Q: What chemical problem does this site pose?

A: The target, a DUF4325 domain-containing protein from an unclassified Elusimicrobiota bacterium, presents helices and loops where lysines and arginines lie close to aspartates. An antibody Fv has to accommodate both charges within a small patch. All structures and outcomes here are computed predictions, untested by experiment.

Q: The target sequence is: MTSSDGIKTQLKIKDLCGRSTVTRQDGKKVYRVIIKHWDKVDRIEVDFGNLTIASVSFLDEAVGQLALRYTRNEFASKIKLCRITHRDKRLLNDIITSRYRQRRKKNRI

The starting Fv, numbered sequentially along each chain, is: VH: EVQLQQSGAELVKPGASVKLSCKASGYFSPDDYIHWVKQRPGQGLEWIGLIDIEDGETYYNEKFKTRATLTVDKSSSTAYMQLSSLTSEDSAVYYCARSNPPIHRGLLDVWGTGTTVTVSS VL: QIVLTQSPALMAASPGEKVTITCSVSSSVSSKNLHWYQQKSETSPKPWIYGASNLASGVPIRFSGSGSGTSYSLTISSLEAEDAATYYCQQFFRGIATFGGGTKLEIK

Predicted starting complex, target first:
């Protein structure tokens, strides 16, 4: 534990969305909450506990879209994924990688 | 599209309190923060604090934390700042301003017209 | 506690001159949270440059912003009379905003 641990907030997806099978619209809500709080805290702990993660669309809308808005270093320093399954984490990592490639293509043009 | 209308000028005595209002002409977004900013005559801008419209969470400049209280009444779309134990150093224009982090991170993109507070005996 | 120091505090320049004002931040901040405001006498401040380098709506293209980390600047490529104003930088970190002391720009 270091003294540089800053202000943290926990975002429990199930509590925010009110259901265990989350939708694309639920993903947009998670995204909005993350970006709203981004500059008030040092760390956002995104908690996937008690969810049935059904789709690429939820993962992309909730977290994947952050790659289009923030650099890889900003994302890594701000976001901590908690209680995410190995399968869903792997899927999300692929989505995030794809979104960083998309961002680089846009910037070159 | 959102406009912030502030209450009228205040003349108060030292040691008293004042409560300033800041009314949105449209709707507050649940993503809105309302900031309060002090400016003494001929001086710079000094940030007082902010309030999160959705849940009322507040953040304060340490200089004002013991004397300033920020509140919001969502039903009337009005934010308030109460400042207590007034001295002549509190004579200033007080602005409210909006930020909406999803649109622009900590930018104060909409400002009220300001309320002049004069503290005199 | 983050402190923003603007330089110069006061300056005068002639129409057509290039003007640069600076904002030094006591510790590194994200450039996306570094903003500039223009304030003319007895009026509310206006957003002018946001995220260090993006012009707010209606701001003439002779204005530009740059910088990262602890050092930021606002530049006017060719000064015009209407640019006389006070300019403030502002940062936002951990829910706390801070303004610089301001730079008052006058026309000779």
């Amino acid at each position: 534990m270091t003294s540089s641990d800053g202000i943290k907030t926990q975002l429990k997806i199930k509590d925010l969305c009110g259901r265990s099978t989350v939708t694309r619209q639920d993903g947009k809500k998670v995204y909005r909450v993350i970006i709203k709080h981004w500059d008030k805290v040092d760390r956002i702990e995104v908690d996937f506990g008690n969810l049935t993660i059904a789709s690429v669309s939820f993962l992309d809308e909730a977290v994947g879209q952050l790659a289009l808005r923030y650099t890889r270093n900003e994302f890594a320093s701000k976001i901590k994924l908690c209680r995410i399954t190995h399968r869903d984490k792997r899927l999300l990592n692929d989505i995030i990688t794809s979104r960083y490639r998309q961002r680089r293509k846009k910037n070159r043009i | 599209e959102v406009q912030l209308q502030q209450s009228g000028a205040e003349l108060v005595k030292p040691g008293a309190s004042v409560k300033l209002s800041c009314k949105a002409s449209g709707y507050f977004s649940p993503d809105d923060y309302i900031h309060w900013v002090k400016q003494r005559p001929g001086q710079g801008l000094e940030w007082i604090g902010l309030i999160d419209i959705e849940d009322g969470e507040t953040y304060y400049n340490e200089k004002f934390k013991t004397r300033a209280t920020l509140t919001v009444d969502k039903s009337s779309s009005t934010a308030y700042m109460q400042l207590s134990s007034l001295t002549s150093e509190d004579s200033a224009v007080y602005y409210c301003a909006r930020s909406n982090p999803p649109i622009h991170r900590g930018l104060l993109d909409v400002w009220g017209t300001g309320t002049t507070v004069t503290v005199s005996s | 506690q983050i402190v923003l120091t603007q330089s110069p505090a006061l300056m005068a320049a002639s129409p057509g001159e290039k003007v640069t004002i600076t904002c030094s931040v006591s510790s590194s901040v994200s450039s996306k949270n570094l903003h500039w405001y223009q304030q003319k006498s007895e009026t509310s401040p206006k957003p002018w440059i946001y995220g260090a380098s993006n012009l707010a709506s209606g701001v003439p293209i002779r204005f530009s912003g740059s910088g990262s980390g602890t050092s930021y600047s606002l530049t006017i490529s060719s000064l015009e009379a209407e640019d006389a104003a006070t300019y403030y930088c502002q940062q936002f970190f951990r829910g706390i905003a801070t303004f610089g002391g301001g730079t008052k720009l006058e026309i000779k």

The first mutant combines VL p.Arg94Lys and p.Gly95Asn. What do those residues touch?

A: Both CDR-L3 residues hydrogen-bond, backbone to backbone, with target Asp39. Arg94 also lies against target Ile7 and forms a salt bridge with Asp42. The mutant scores far below the start, with no reliable placement on the target. The loop may need arginine's reach or glycine's flexibility, but the effects cannot be separated.

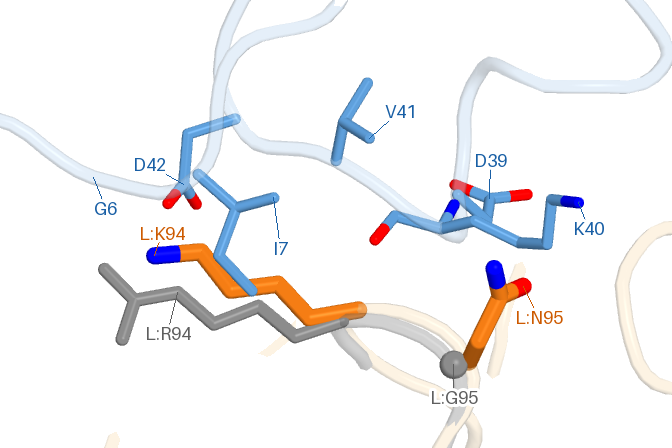
VL p.Arg94Lys and p.Gly95Asn overlaid on the earlier pose near target Ile7, Asp39 and Asp42, with old side chains gray, new ones orange and target residues blue. Here and below, any dashes link polar atoms that lie close in one sampled model; the discussion ignores those that don't recur across predictions.

Q: What about VH p.Tyr33Phe?

A: This CDR-H1 tyrosine rests on target Lys36 and Lys40, hydrogen-bonding to Lys40 and the Lys36 backbone. Phenylalanine scores far below the starting design, and its binding position is uncertain. A side chain with no polar group may be a poor neighbour for these lysines.

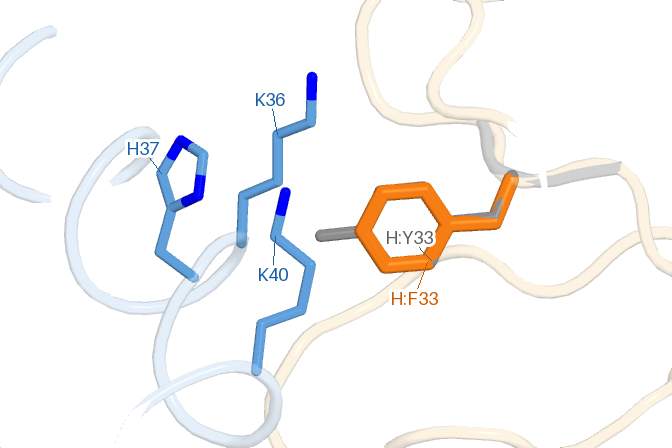
VH p.Tyr33Phe overlaid on the earlier pose beside target Lys36 and Lys40.

Q: And VL p.Phe92Trp?

A: Phe92, in CDR-L3, sits against target Asp39. With tryptophan, the design scores far below the start. No dependable complex emerges, so crowding by the larger ring is only a guess.

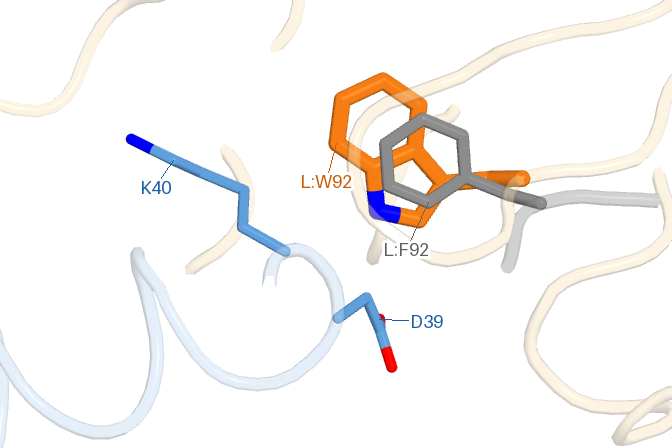
VL p.Phe92Trp with target Asp39 and Lys40.

Q: How does VH p.Glu54Trp fare?

A: Glu54, in CDR-H2, forms a salt bridge with target Lys36. The mutant scores below the start. Tryptophan only grazes Lys36, and VL Arg94 loses contact with target Ile7. The ring apparently offers little in exchange for the charge.

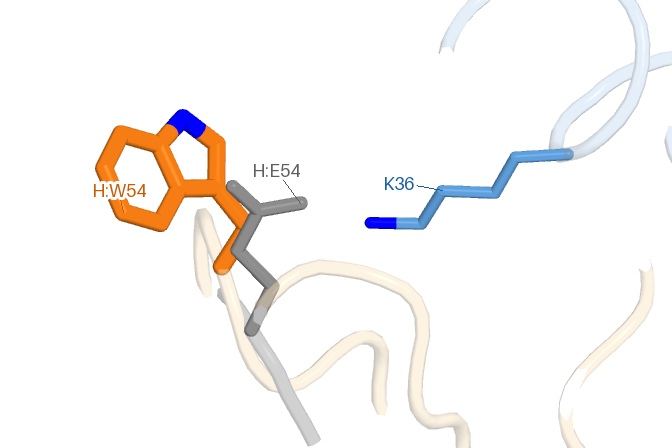
VH p.Glu54Trp beside target Lys36.

Q: What happens with VH p.Tyr33Trp and p.Ile53Val together?

A: Tyr33 packs and hydrogen-bonds at target Lys36 and Lys40, while Ile53 in CDR-H2 has no consistent target contact. The pair scores above the start and becomes the running best. Trp33 leans on Lys40 without tyrosine's hydrogen bonds, so those are dispensable here, and Val53 stays off the target. Indole may suit a lysine neighbour, or valine may adjust the loop; neither can be credited alone.

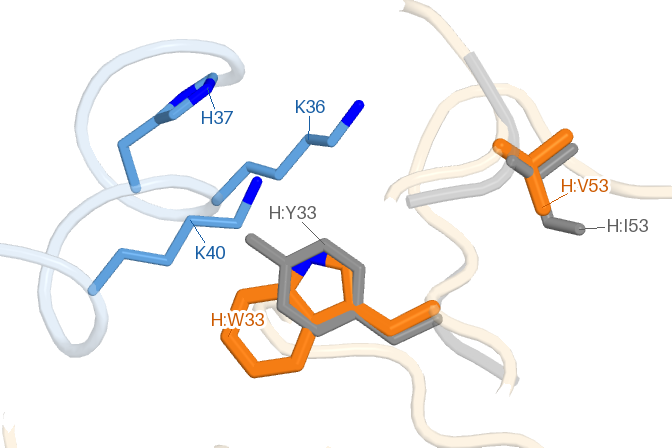
VH p.Tyr33Trp and p.Ile53Val with target Lys36, His37 and Lys40.

Q: On that background, what does VH p.Arg105Asp do?

A: Arg105, in CDR-H3, makes a salt bridge with target Asp39. Reversing its charge scores below the running best. Asp105 pairs with target Arg69, as does the VH Pro101 backbone through a hydrogen bond, but the new carboxylate is also near Asp39. Repulsion replacing attraction probably outweighs the gains.

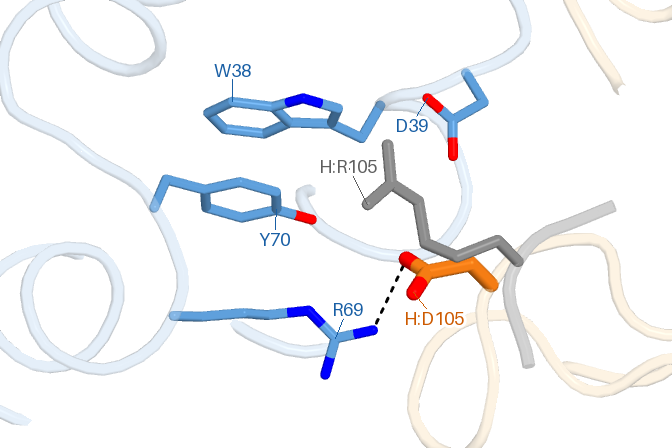
VH p.Arg105Asp among target Trp38, Asp39, Arg69 and Tyr70.

Q: And VH p.Asp52Arg?

A: Asp52, in CDR-H2, is salt-bridged to target Lys36 and Lys40 and packs against the latter. Arginine scores far below the running best and leaves the docking unresolved. A long cation between lysines would be expected to repel them.

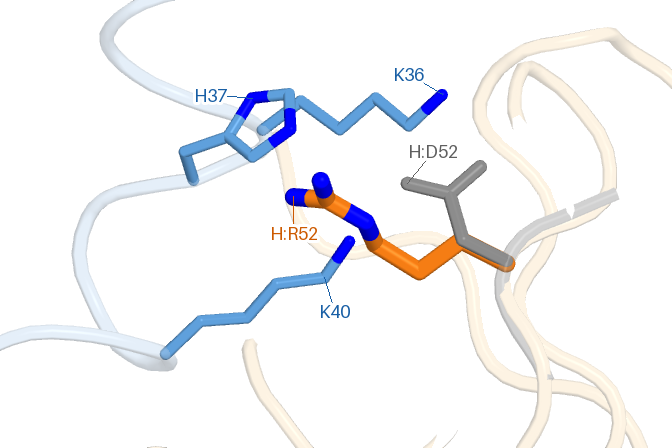
VH p.Asp52Arg overlaid on the earlier pose near target Lys36 and Lys40.

Q: What comes of VH p.Trp33Asp?

A: Trp33 lies against target Lys40. Aspartate scores above it, making this mutant the running best. Asp33 forms a salt bridge with Lys40, and VL Phe92 now touches that lysine too, although VH Glu54 and Glu57 lose their bridges to target Lys36 and Lys40, respectively. A well-placed carboxylate seems to serve Lys40 better than a ring.

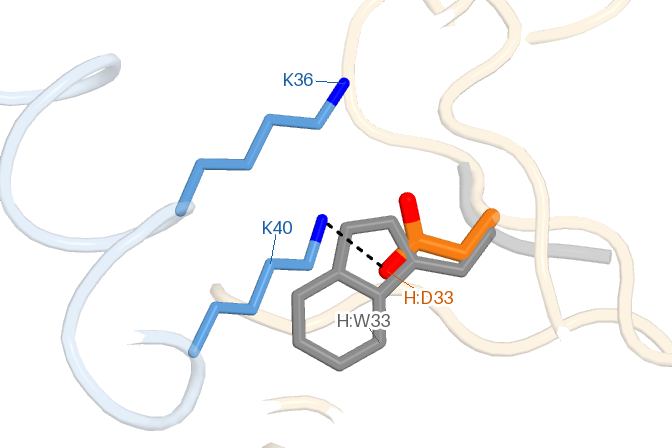
VH p.Trp33Asp beside target Lys36 and Lys40.

Q: How about VL p.Ser30Asn?

A: Ser30, in CDR-L1, makes no lasting target contact. The mutant scores about level with the running best and is not kept. Asn30 hydrogen-bonds to target Glu74, and VH Arg105 settles against Asp39. The new bond may merely replace one to water.

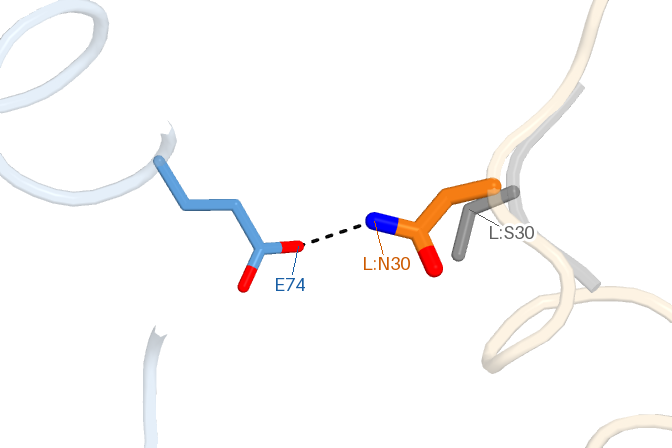
VL p.Ser30Asn near target Glu74.

Q: What does VH p.Asp33Gly change?

A: Asp33 holds the salt bridge to target Lys40. Without that side chain, the design scores below the running best. Glycine has no regular target contact; VH Glu54 regains target Lys36, while VL Lys32 comes near the like-charged target Arg103. This suggests that aspartate contributes its charge, beyond simply being small.

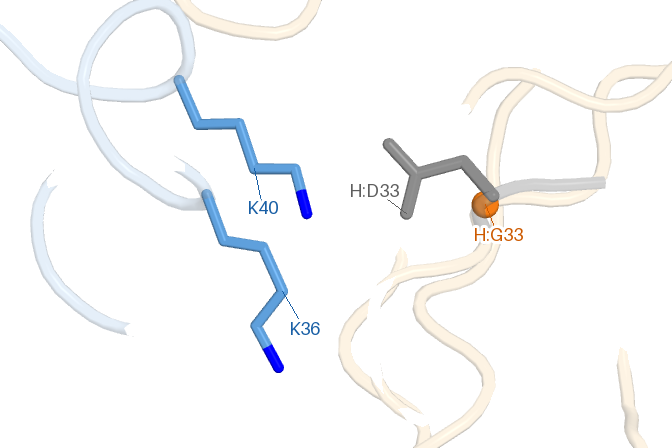
VH p.Asp33Gly with target Lys36 and Lys40.

Q: And VH p.Asp31Tyr?

A: This CDR-H1 aspartate pairs with target Arg32. The mutant and the running best score about the same, so Asp31 stays. The tyrosine spreads over target Arg32, Ile35 and Lys36, and that packing plausibly makes up for the lost salt bridge.

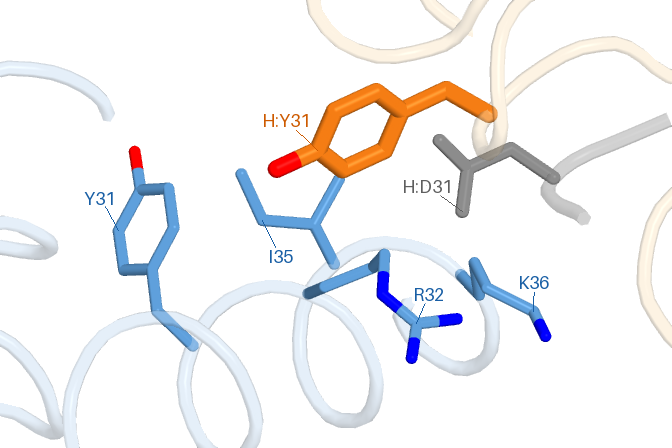
VH p.Asp31Tyr with target Tyr31, Arg32, Ile35 and Lys36.

Q: What about VL p.Asn33His?

A: Asn33, in CDR-L1, hydrogen-bonds to target Asp39. Histidine scores far below the running best, and no trustworthy arrangement of the complex is found. Its bulkier ring may be unable to reproduce the amide's bonding geometry.

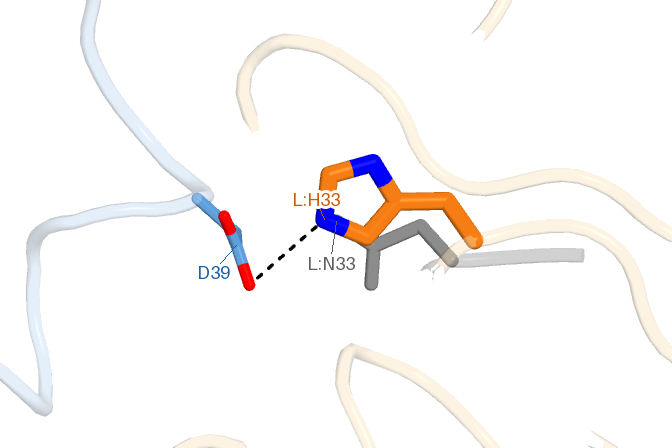
VL p.Asn33His beside target Asp39.

Q: How does VH p.Arg105Ile compare?

A: Arg105 supplies the counter-charge to target Asp39. This mutant scores far below the running best. Isoleucine presses against Asp39, and VL Lys32 gains a salt bridge to target Glu74. Covering a carboxylate with hydrocarbon is probably costly. Aspartate also lacked the positive charge, but could at least pair with target Arg69.

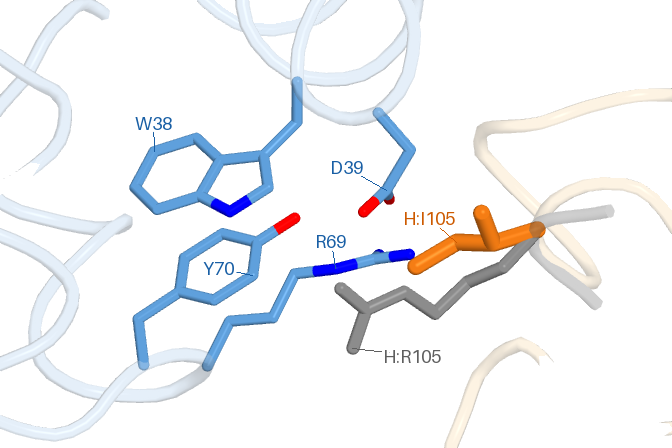
VH p.Arg105Ile among target Trp38, Asp39, Arg69 and Tyr70.

Q: What happens with VH p.Pro30Ile plus VL p.Gly95Leu?

A: Both original residues hydrogen-bond through their backbones, Pro30 in CDR-H1 to target Lys36 and Gly95 to target Asp39. The combination scores far below the running best, without a credible binding position. Either substitution could distort its loop. Both mutants replacing Gly95 fare badly, but each carries another change.

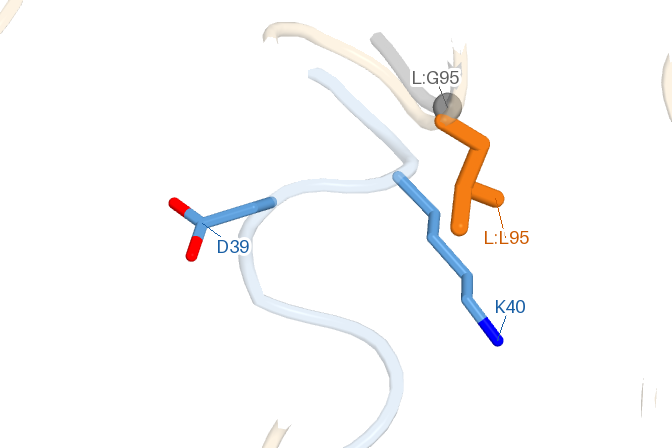
VL p.Gly95Leu overlaid on the earlier pose near target Asp39 and Lys40.

Q: And VH p.Tyr59Gly with p.Pro101Ala?

A: Tyr59 in CDR-H2 rests on target Lys40, and Pro101 in CDR-H3 on target Lys36. Together the substitutions score far below the running best, and the Fv cannot be placed with confidence. Lost packing and looser loops are plausible causes, though each substitution's share is unknown.

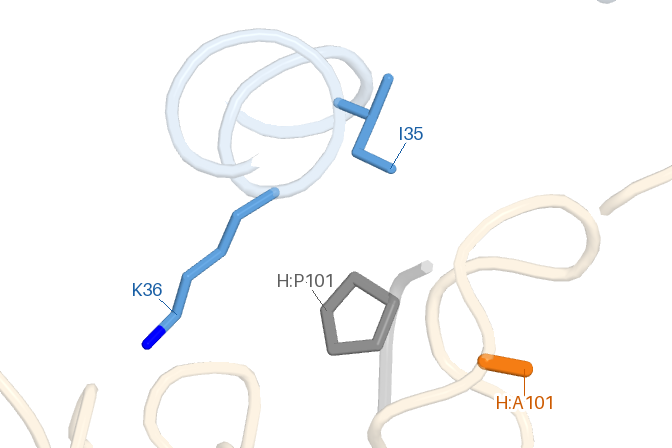
VH p.Pro101Ala overlaid on the earlier pose beside target Ile35 and Lys36.

Q: What does VH p.Pro102Met do?

A: Pro102, in CDR-H3, touches target Ile35 and hydrogen-bonds through its backbone to Arg69. Methionine scores above the running best and is carried forward. It keeps those contacts and extends to target Tyr31 and Arg32. Elsewhere in VH, Glu54 bridges to target Lys36, the Pro101 backbone bonds to Arg69, and Arg105 packs against Asp39. The long, flexible side chain probably covers the helix's nonpolar surface more fully.

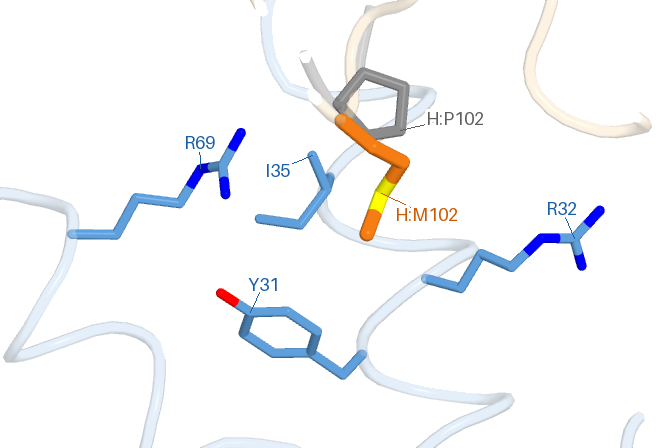
VH p.Pro102Met with target Tyr31, Arg32, Ile35 and Arg69.

Q: How about VH p.Asp52Gln with VL p.Arg94Ser?

A: Asp52 now pairs with target Lys36, while Arg94 contacts target Ile7, bridges to Asp42 and bonds to the Asp39 backbone. The mutant scores far below the running best. Gln52 touches and hydrogen-bonds to target Lys40, and Ser94 retains only the backbone bond. VH Asp31 picks up Lys36, but the contacts of VH Glu57 with target His37, Met102 with Arg69, and Arg105's packing on Asp39 disappear. Losing charge pairs on both chains likely matters, though neither substitution is isolated.

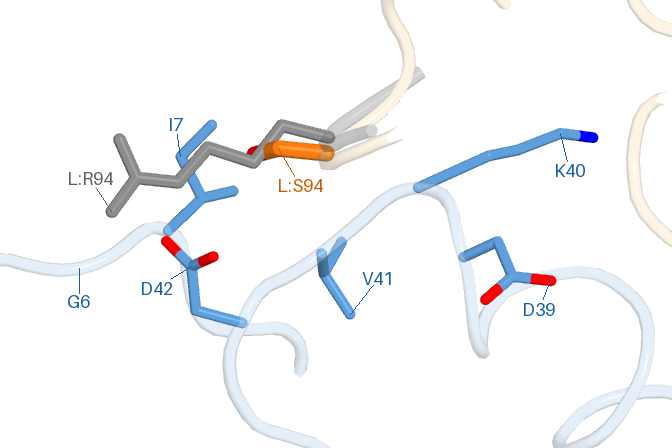
VL p.Arg94Ser near target Ile7, Asp39 and Asp42.

Q: And VH p.Glu57Ala?

A: Glu57, in CDR-H2, hydrogen-bonds to target His37. Alanine scores roughly even with the running best and is not adopted. It makes no persistent target contact, so the bond appears to contribute little.

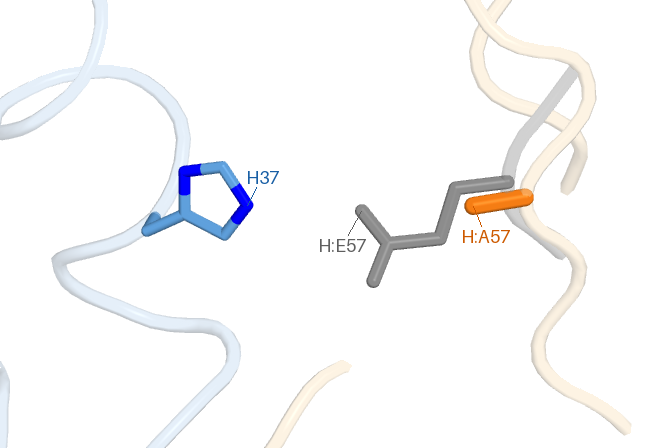
VH p.Glu57Ala near target His37.

Q: Which design is best overall?

A: The one carrying VH p.Tyr33Asp, p.Ile53Val and p.Pro102Met, with VL unchanged. It scores far above the start and has a confidently predicted interface.

Its sequence is: VH: EVQLQQSGAELVKPGASVKLSCKASGYFSPDDDIHWVKQRPGQGLEWIGLIDVEDGETYYNEKFKTRATLTVDKSSSTAYMQLSSLTSEDSAVYYCARSNPMIHRGLLDVWGTGTTVTVSS VL: QIVLTQSPALMAASPGEKVTITCSVSSSVSSKNLHWYQQKSETSPKPWIYGASNLASGVPIRFSGSGSGTSYSLTISSLEAEDAATYYCQQFFRGIATFGGGTKLEIK

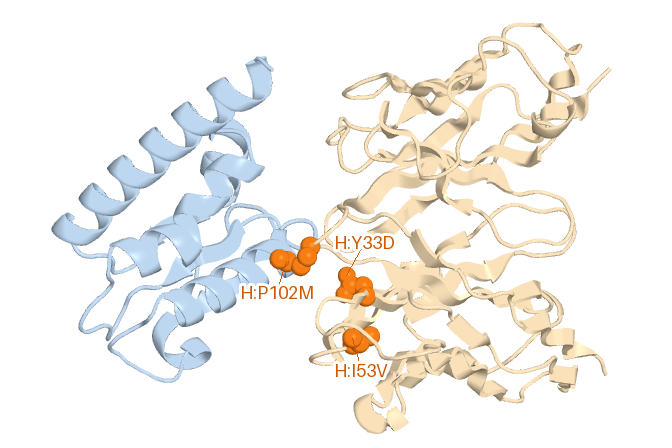
The final complex, with the target pale blue, the binder pale orange and side chains that differ from the start as orange spheres.

Q: What does this target want from a binder?

A: The predictions favor carboxylates facing target Lys36 and Lys40, at VH positions 33, 52 and 54, and methionine at VH 102 over target Tyr31, Arg32 and Ile35. Around target Asp39 they favor VH Arg105 for charge, VL Asn33 for hydrogen bonding and VL Phe92 for packing. VL Arg94 and Gly95 and VH Pro30, Tyr59 and Pro101 look worth preserving, though the evidence comes only from paired substitutions. VH 31 and 57 and VL 30 tolerate the alternatives tried. The changes to avoid are a positive charge among the target's lysines, an acid or hydrocarbon in place of VH Arg105, phenylalanine or glycine at VH 33, and bulkier VL side chains beside target Asp39.